# Mutations in a minibinder against a Methylophaga DUF6782 domain-containing protein

The binder covers a largely helical surface of the target, a DUF6782 domain-containing protein from Methylophaga, together with neighbouring loops and a short strand. This surface mixes nonpolar side chains with charges of both signs. The 63-residue binder meets it with its N-terminal loop, three strands and first helix.

Target sequence: MQEIIGTLLLMAVNFSQYDMPEQHPLIEAVNHQQLIDTLCEGKECNALAYYDDKKNTIFYDDKLTKDSMIAQGYIVHEMVHFLQYQHDAVIEEPDCKQRMLLEREAYQVQQRFLRSHHIMTYDVDMAIRLLSGVCSR

Starting binder sequence: MRLHIMLELSNPPGISVDDVVSELERLLKEGFDEESKKKLKRKFGDNVDVEVFDNGNVTLRVR

Co-folded model of the target and the binder:
């Protein structure tokens, strides 16, 4: 993944409305356990990547390969969160709807990336559908 | 923390992924709780696993 981080950031910029920032995120392969501890309270889940804005780092599952467009799509999704942070799109203590809209933006960029490579976006489409209901709690 | 929707979707015989997603979408909009989780298990059986975490993250596995 490290060799293509600049290309993936360019893709995220091109499919978004954000300008290319002067900085880029760090990227780090981690074991699956670290991802599920962070995103799923240690319960088994299909957590594959996340952006940590305090470390300016994208952490991704070490089983994701750079040769997979689907795997690259997960990184492109997290690149959008980096862009959101760099452009102050994330306010202090965002409410659920604000978080939902930011996440939807990342899924939409991921969709555009996958579609540009002729990959079906069924799973991403389903995630966007489910996202619309998360703020009803 | 940002909202993540983490999916692992296959197409097992006798289960429509679209029906599972539609039911979960409905349950999320009503306010998802442990009874909602039980409703999914009753309707779709052990082929469906769902978690909705306090941070708003959602996992769904259909297999």
């Amino acid at each position: 993944m490290q060799e293509i981080i600049g290309t993936l950031l360019l893709m995220a910029v091109n499919f978004s409305q954000y300008d290319m920032p002067e900085q880029h995120p760090l990227i780090e392969a981690v074991n699956h356990q670290q991802l599920i501890d962070t995103l799923c309270e240690g319960k088994e889940c299909n957590a594959l990547a996340y952006y940590d804005d305090k470390k300016n780092t994208i952490f991704y599952d070490d089983k994701l390969t750079k040769d997979s467009m689907i795997a690259q799509g997960y990184i492109v999704h997290e690149m959008v969160h980096f862009l959101q942070y760099q452009h102050d799109a994330v306010i202090e203590e965002p409410d659920c709807k604000q978080r939902m809209l930011l996440e939807r933006e990342a899924y939409q960029v991921q969709q555009r990336f996958l579609r540009s490579h002729h990959i079906m976006t069924y799973d991403v489409d389903m995630a966007i559908r489910l996202l619309s209901g998360v703020c009803s709690r | 923390m940002r909202l993540h929707i983490m999916l692992e979707l296959s197409n097992p015989p006798g289960i429509s992924v679209d029906d599972v997603v539609s039911e979960l979408e409905r349950l999320l909009k009503e306010g998802f709780d442990e009874e909602s989780k039980k409703k999914l298990k009753r309707k779709f059986g052990d082929n469906v696993d769902v978690e909705v975490f306090d941070n708003g993250n959602v996992t769904l596995r259909v297999r």

All structures and binding effects described here are computed predictions, and none has been measured. Each variant is made from the best design so far, called the parent, and is compared with it.

(1) With leucine in place of Glu25, in the binder's first helix, the modelled interaction gets stronger. The glutamate forms a salt bridge with target Arg129, whereas the leucine rests against target Leu130, and several other packing contacts shift. Covering this nonpolar side chain is probably worth more than the ion pair. This variant becomes the parent.

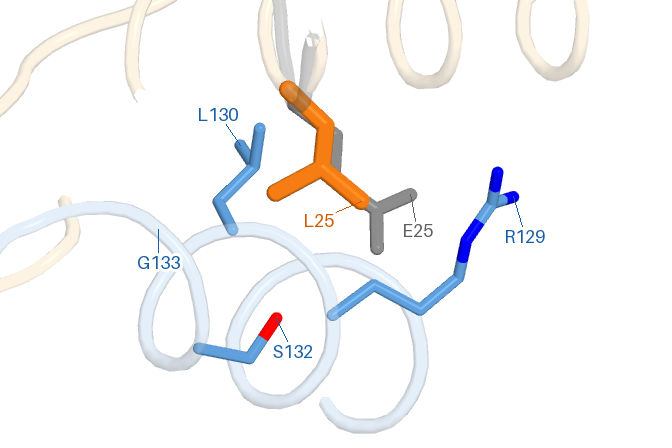
Leucine (orange, new) in place of binder Glu25 (gray, old), with target residues including Arg129 and Leu130 in blue. Throughout, dashed lines are the polar contacts of just the one model drawn; some don't hold up in repeat predictions, and the text doesn't count them.

(2) Isoleucine in place of Leu9, alanine in place of Val17 and arginine in place of Asn55 together make the modelled interaction much weaker. In the parent, first-strand Leu9 lies against target Asp123 and Met126, helical Val17 meets target Tyr122, and loop residue Asn55 grazes target Arg99. The variant cannot be placed reliably on the target, so its contacts are unknown and no single mutation can be blamed.

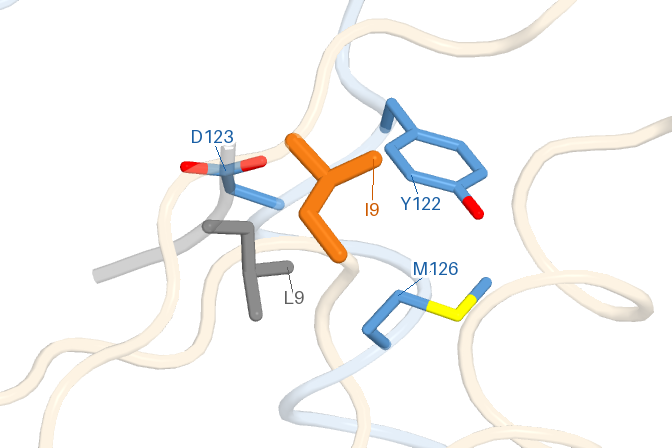
Isoleucine in place of binder Leu9, laid onto the parent's pose beside target Tyr122, Asp123 and Met126.

(3) This variant has leucine in place of Val21, valine in place of Leu25 and isoleucine in place of Thr59, and the modelled interaction gets weaker. In the binder's helix, position 21 keeps target Met126 and Leu130 but loses Arg129, while position 25 still reaches Leu130. On the third strand, Ile59 adds target Cys40 to the existing Cys45 contact. The reshaped side chains may fit less well, although their effects cannot be separated.

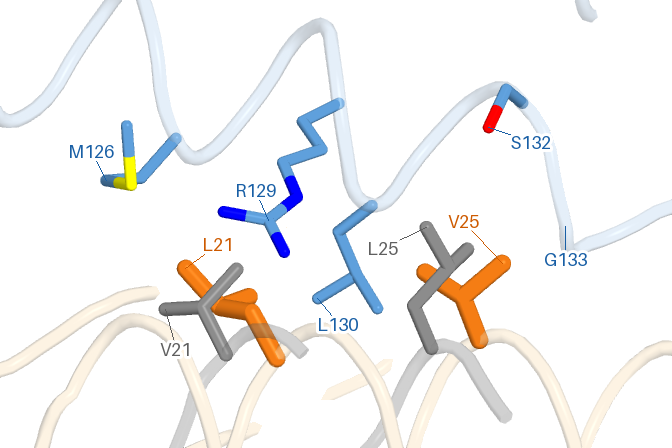
Leucine in place of binder Val21 and valine in place of Leu25, near target Met126, Arg129 and Leu130.

(4) With valine in place of Leu3, tryptophan in place of His4 and leucine in place of Met6, the modelled interaction weakens. In the N-terminal loop, position 3 exchanges target Met100 and Leu131 for Val134, and position 4 adds target Tyr50. On the first strand, position 6 keeps target Ala47 but trades Leu39, Cys40 and Asn46 for Cys45. Binder Arg2 also loses its hydrogen bond and packing with target Tyr51, suggesting that the combination unsettles the loop.

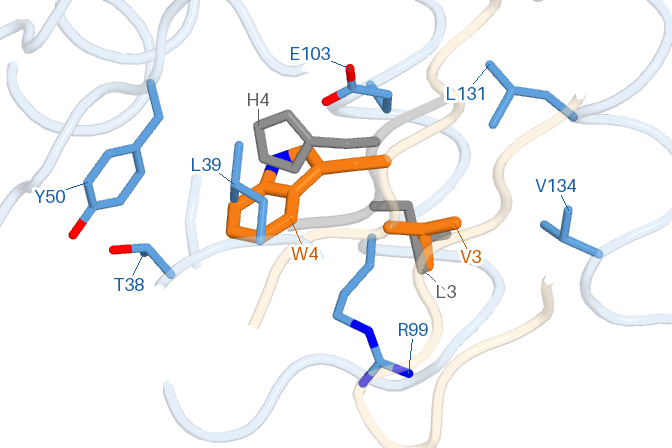
Valine in place of binder Leu3 and tryptophan in place of His4, near target Leu39, Tyr50, Arg99 and Val134.

(5) Phenylalanine in place of Arg2, tryptophan in place of His4 and proline in place of Asp54, all in binder loops, give a weaker modelled interaction. Phe2 keeps target His81 and reaches Tyr85, Val90 and Leu102, but cannot make the arginine's hydrogen bond to the target Tyr51 backbone. Trp4 adds target Glu103 and Pro54 meets target Glu41, while binder Ile5 loses its packing against target Tyr107. The new contacts apparently fail to make up for those displaced.

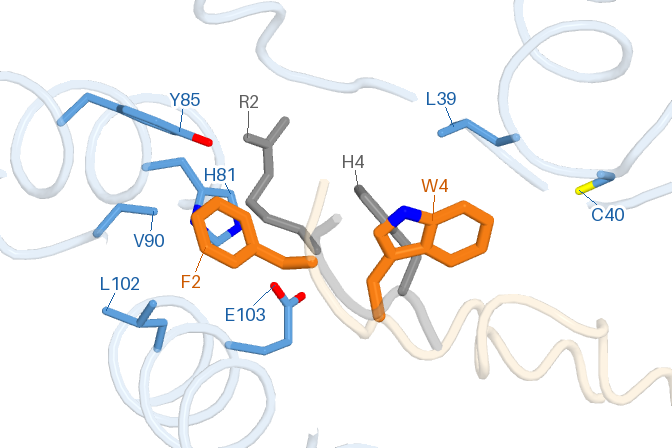
Phenylalanine in place of binder Arg2 and tryptophan in place of His4, near target Leu39, His81, Tyr85 and Glu103.

(6) Phenylalanine in place of Asn57, on the third strand, weakens the modelled interaction greatly. The asparagine forms a hydrogen bond to the backbone of target Leu39, whereas the ring can only lean against that residue. Binder His4 and Met6 both lose contact with Leu39 as well. The likely cost is a missing polar bond combined with crowding.

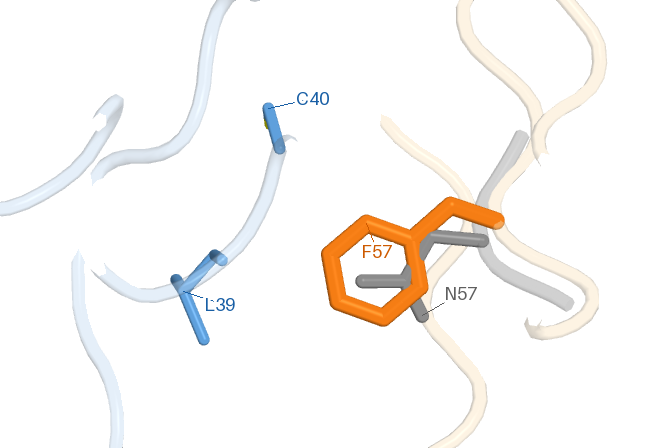
Phenylalanine in place of binder Asn57, beside target Leu39 and Cys40.

(7) With alanine in place of Glu8, on the first strand, the modelled interaction gets weaker. Both residues touch target Asn46 and nothing changes elsewhere, so the contacts do not explain the result.

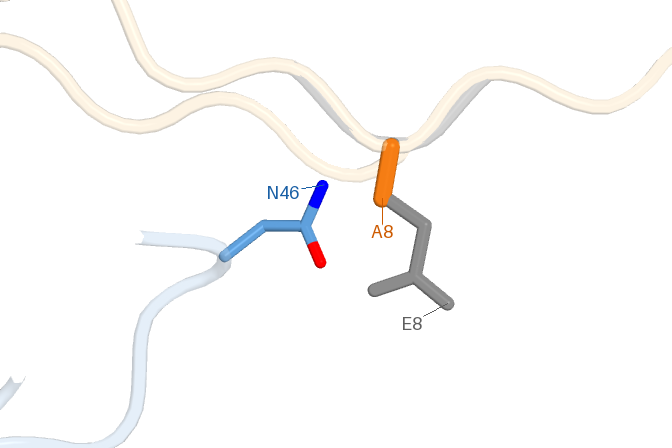
Alanine in place of binder Glu8, beside target Asn46.

(8) Tyrosine in place of Leu24, in the first helix, leaves the modelled interaction about the same. Either side chain sits against target Leu130. Binder Leu60 gains a contact with Leu130 as Leu25 loses one, and packing on target Gly133 and Lys43 is reduced. The ring seems to be accommodated without net benefit, and the parent is retained.

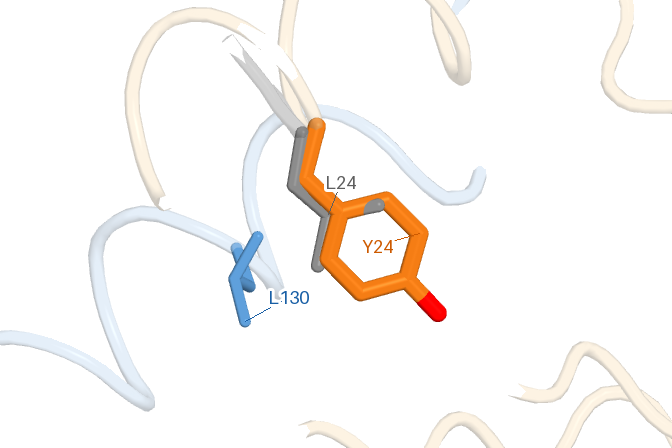
Tyrosine in place of binder Leu24, beside target Leu130.

(9) When the same helix carries tryptophan in place of Ser22, the modelled interaction becomes weaker. The serine forms a hydrogen bond with target Arg129, while the tryptophan finds no lasting partner. Packing increases at target Tyr122 and Asp123 and decreases at Asn46 and Lys43, so the bulky ring may shift how the binder sits.

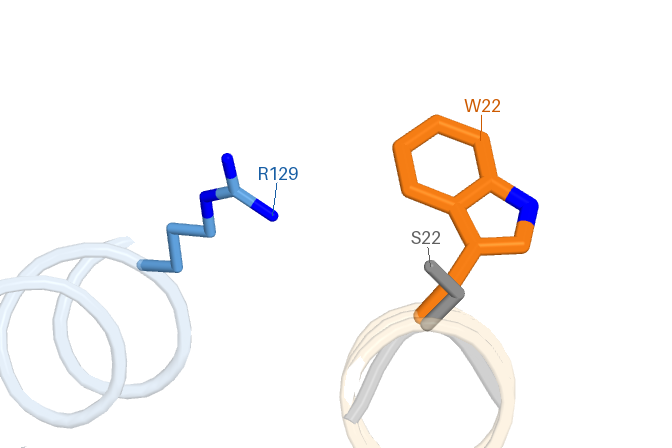
Tryptophan in place of binder Ser22, near target Arg129.

(10) Isoleucine in place of Leu9, now tested alone, yields a weaker modelled interaction. The leucine fits against target Asp123 and Met126, but its isomer only brushes them and Tyr122. Branching closer to the backbone probably suits this spot less well. The mutation may thus account for part of the larger loss in variant 2.

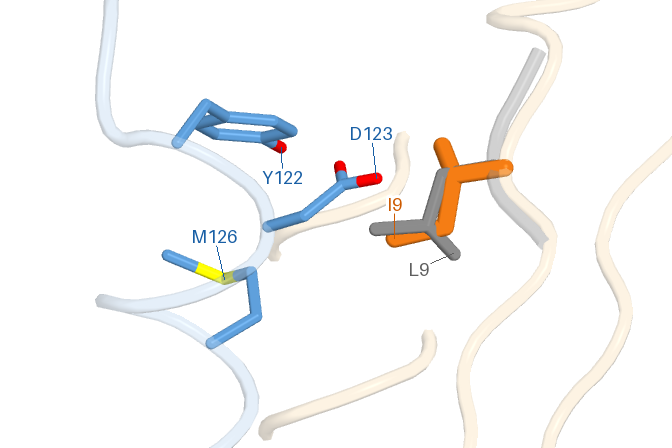
Isoleucine in place of binder Leu9, near target Tyr122, Asp123 and Met126.

(11) Lysine in place of His4, in the N-terminal loop, makes the modelled interaction stronger. The lysine preserves the contact with target Leu39 and adds a salt bridge to target Glu78. The gain plausibly comes from a flexible hydrocarbon stem that lies along the leucine while carrying a positive charge to the carboxylate. This variant becomes the parent.

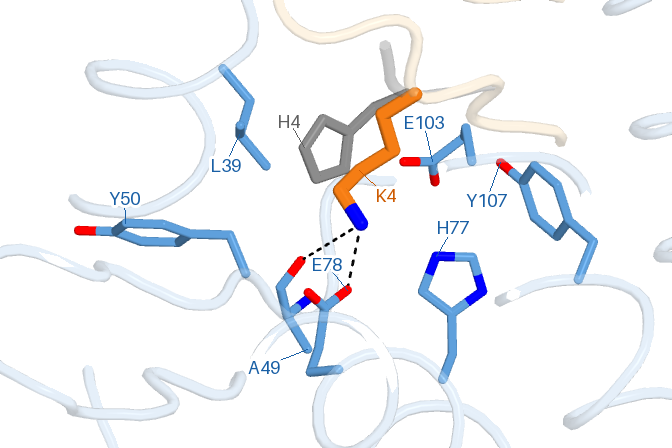
Lysine in place of binder His4, among target residues including Leu39, Ala49, Tyr50 and Glu78.

(12) With glutamine in place of Met1, leucine in place of Met6 and serine in place of Thr59, the modelled interaction strengthens. Position 1 stops packing against target Arg99 but keeps its backbone hydrogen bond there. Leu6 trades target Leu39 and Cys40 for Cys45, retaining Asn46 and Ala47, while Ser59 largely withdraws from Cys45. Binder Arg2 gains a hydrogen bond and packing with target His81, and Lys4 reaches target Tyr50. A better-seated loop may explain the gain, though no one mutation can be credited, and Leu6 also occurs in the unfavorable variant 4. All three mutations pass into the new parent.

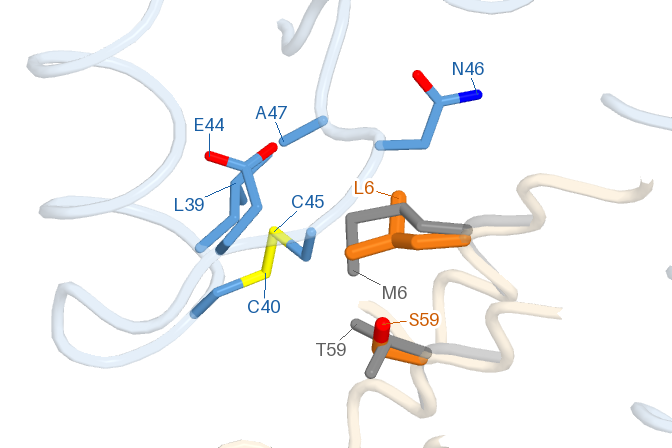
Leucine in place of binder Met6 and serine in place of Thr59, near target Leu39, Cys45, Asn46 and Ala47.

(13) Isoleucine in place of Val17, in the first helix, has little effect on the modelled interaction. The valine's contact with target Tyr122 disappears, as do backbone hydrogen bonds from binder Gln1 and Asn55 to target Arg99. These contacts appear dispensable here, and the parent stays.

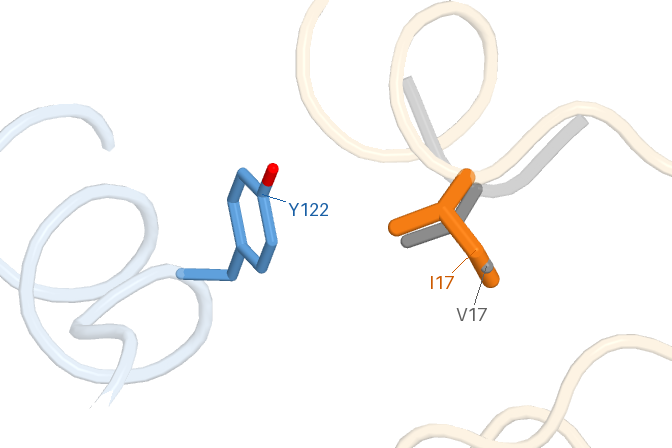
Isoleucine in place of binder Val17, near target Tyr122.

(14) With tyrosine in place of Glu51, on the second strand, the modelled interaction is essentially unchanged. The salt bridge to target Lys43 is lost, but the ring still lies against that lysine. Either the ion pair adds little or the ring compensates for it. The mutation is not carried forward.

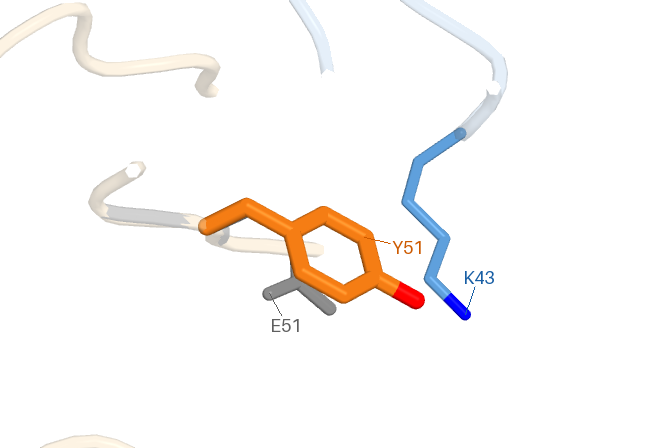
Tyrosine in place of binder Glu51, beside target Lys43.

(15) Isoleucine in place of Arg2, phenylalanine in place of Leu7 and glycine in place of Ser59 leave the modelled interaction far weaker. Ile2 touches target His81 and Glu103 but forfeits the hydrogen bonds to His81 and the Tyr51 backbone. On the first strand, Phe7 keeps its backbone bond to target Asn46 and shifts from Asp123 to Leu130, which binder Val21 no longer reaches. Gly59 has no stable contact and may loosen its strand. Any of these changes could contribute.

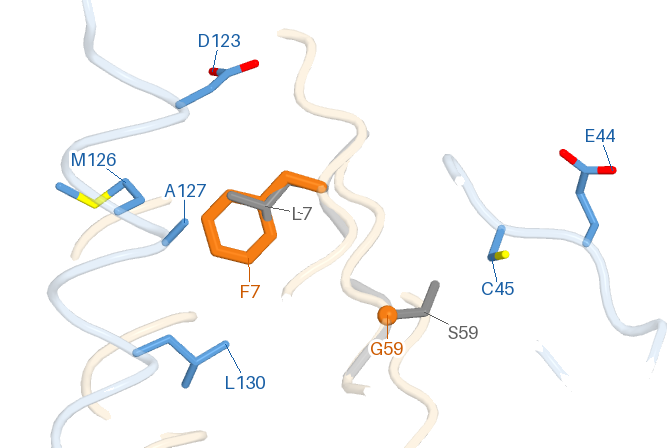
Phenylalanine in place of binder Leu7 and glycine in place of Ser59, near target Cys45, Met126, Ala127 and Leu130.

(16) With glutamate in place of Ser22, the modelled interaction holds roughly steady. Despite its complementary charge, the glutamate only skims target Arg129 and the serine's hydrogen bond is lost, while binder Asp18 gains one to target Tyr122. This suggests that the loss in variant 9 involves more than the missing serine bond. The parent is kept.

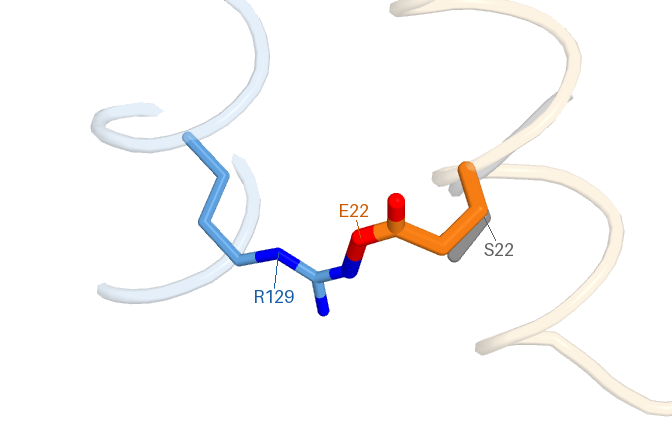
Glutamate in place of binder Ser22, near target Arg129.

The best design overall is variant 12, whose modelled interaction is far stronger than that of the starting binder and whose interface is predicted with confidence. It differs from the start in carrying Gln1, Lys4, Leu6, Leu25 and Ser59.

Final binder sequence: QRLKILLELSNPPGISVDDVVSELLRLLKEGFDEESKKKLKRKFGDNVDVEVFDNGNVSLRVR

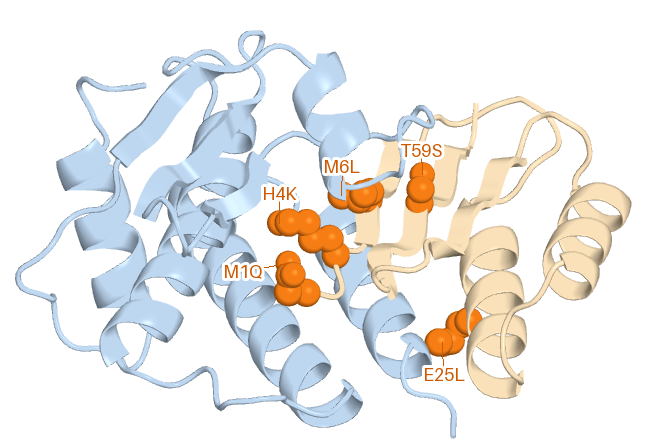
The final complex, with the target in pale blue, the binder in pale orange and the side chains that differ from the start as orange spheres.

The predictions favor a binder whose N-terminal loop makes specific polar contacts: lysine at position 4 for target Glu78, and probably arginine at position 2 for target Tyr51 and His81, although Arg2 is only replaced in combinations. Aliphatic residues carry much of the remaining interface. Binder Leu3 meets target Met100 and Val134, while Ile5 and Leu7 pack around target Ala127 and form backbone hydrogen bonds to Tyr107 and Asn46, respectively. Binder Leu9, Val21 and Leu25 cover the patch around target Met126 and Leu130, with single mutations supporting leucine at both 9 and 25.

The predictions also favor keeping binder Asn57 for the backbone of target Leu39 and, for unclear reasons, binder Glu8. Positions 17, 24 and 51 tolerate the single mutations tried. The changes to avoid are large aromatic rings at 22 and 57, isoleucine at 9 and, less certainly, combinations that put a nonpolar residue at 2 or tryptophan at 4.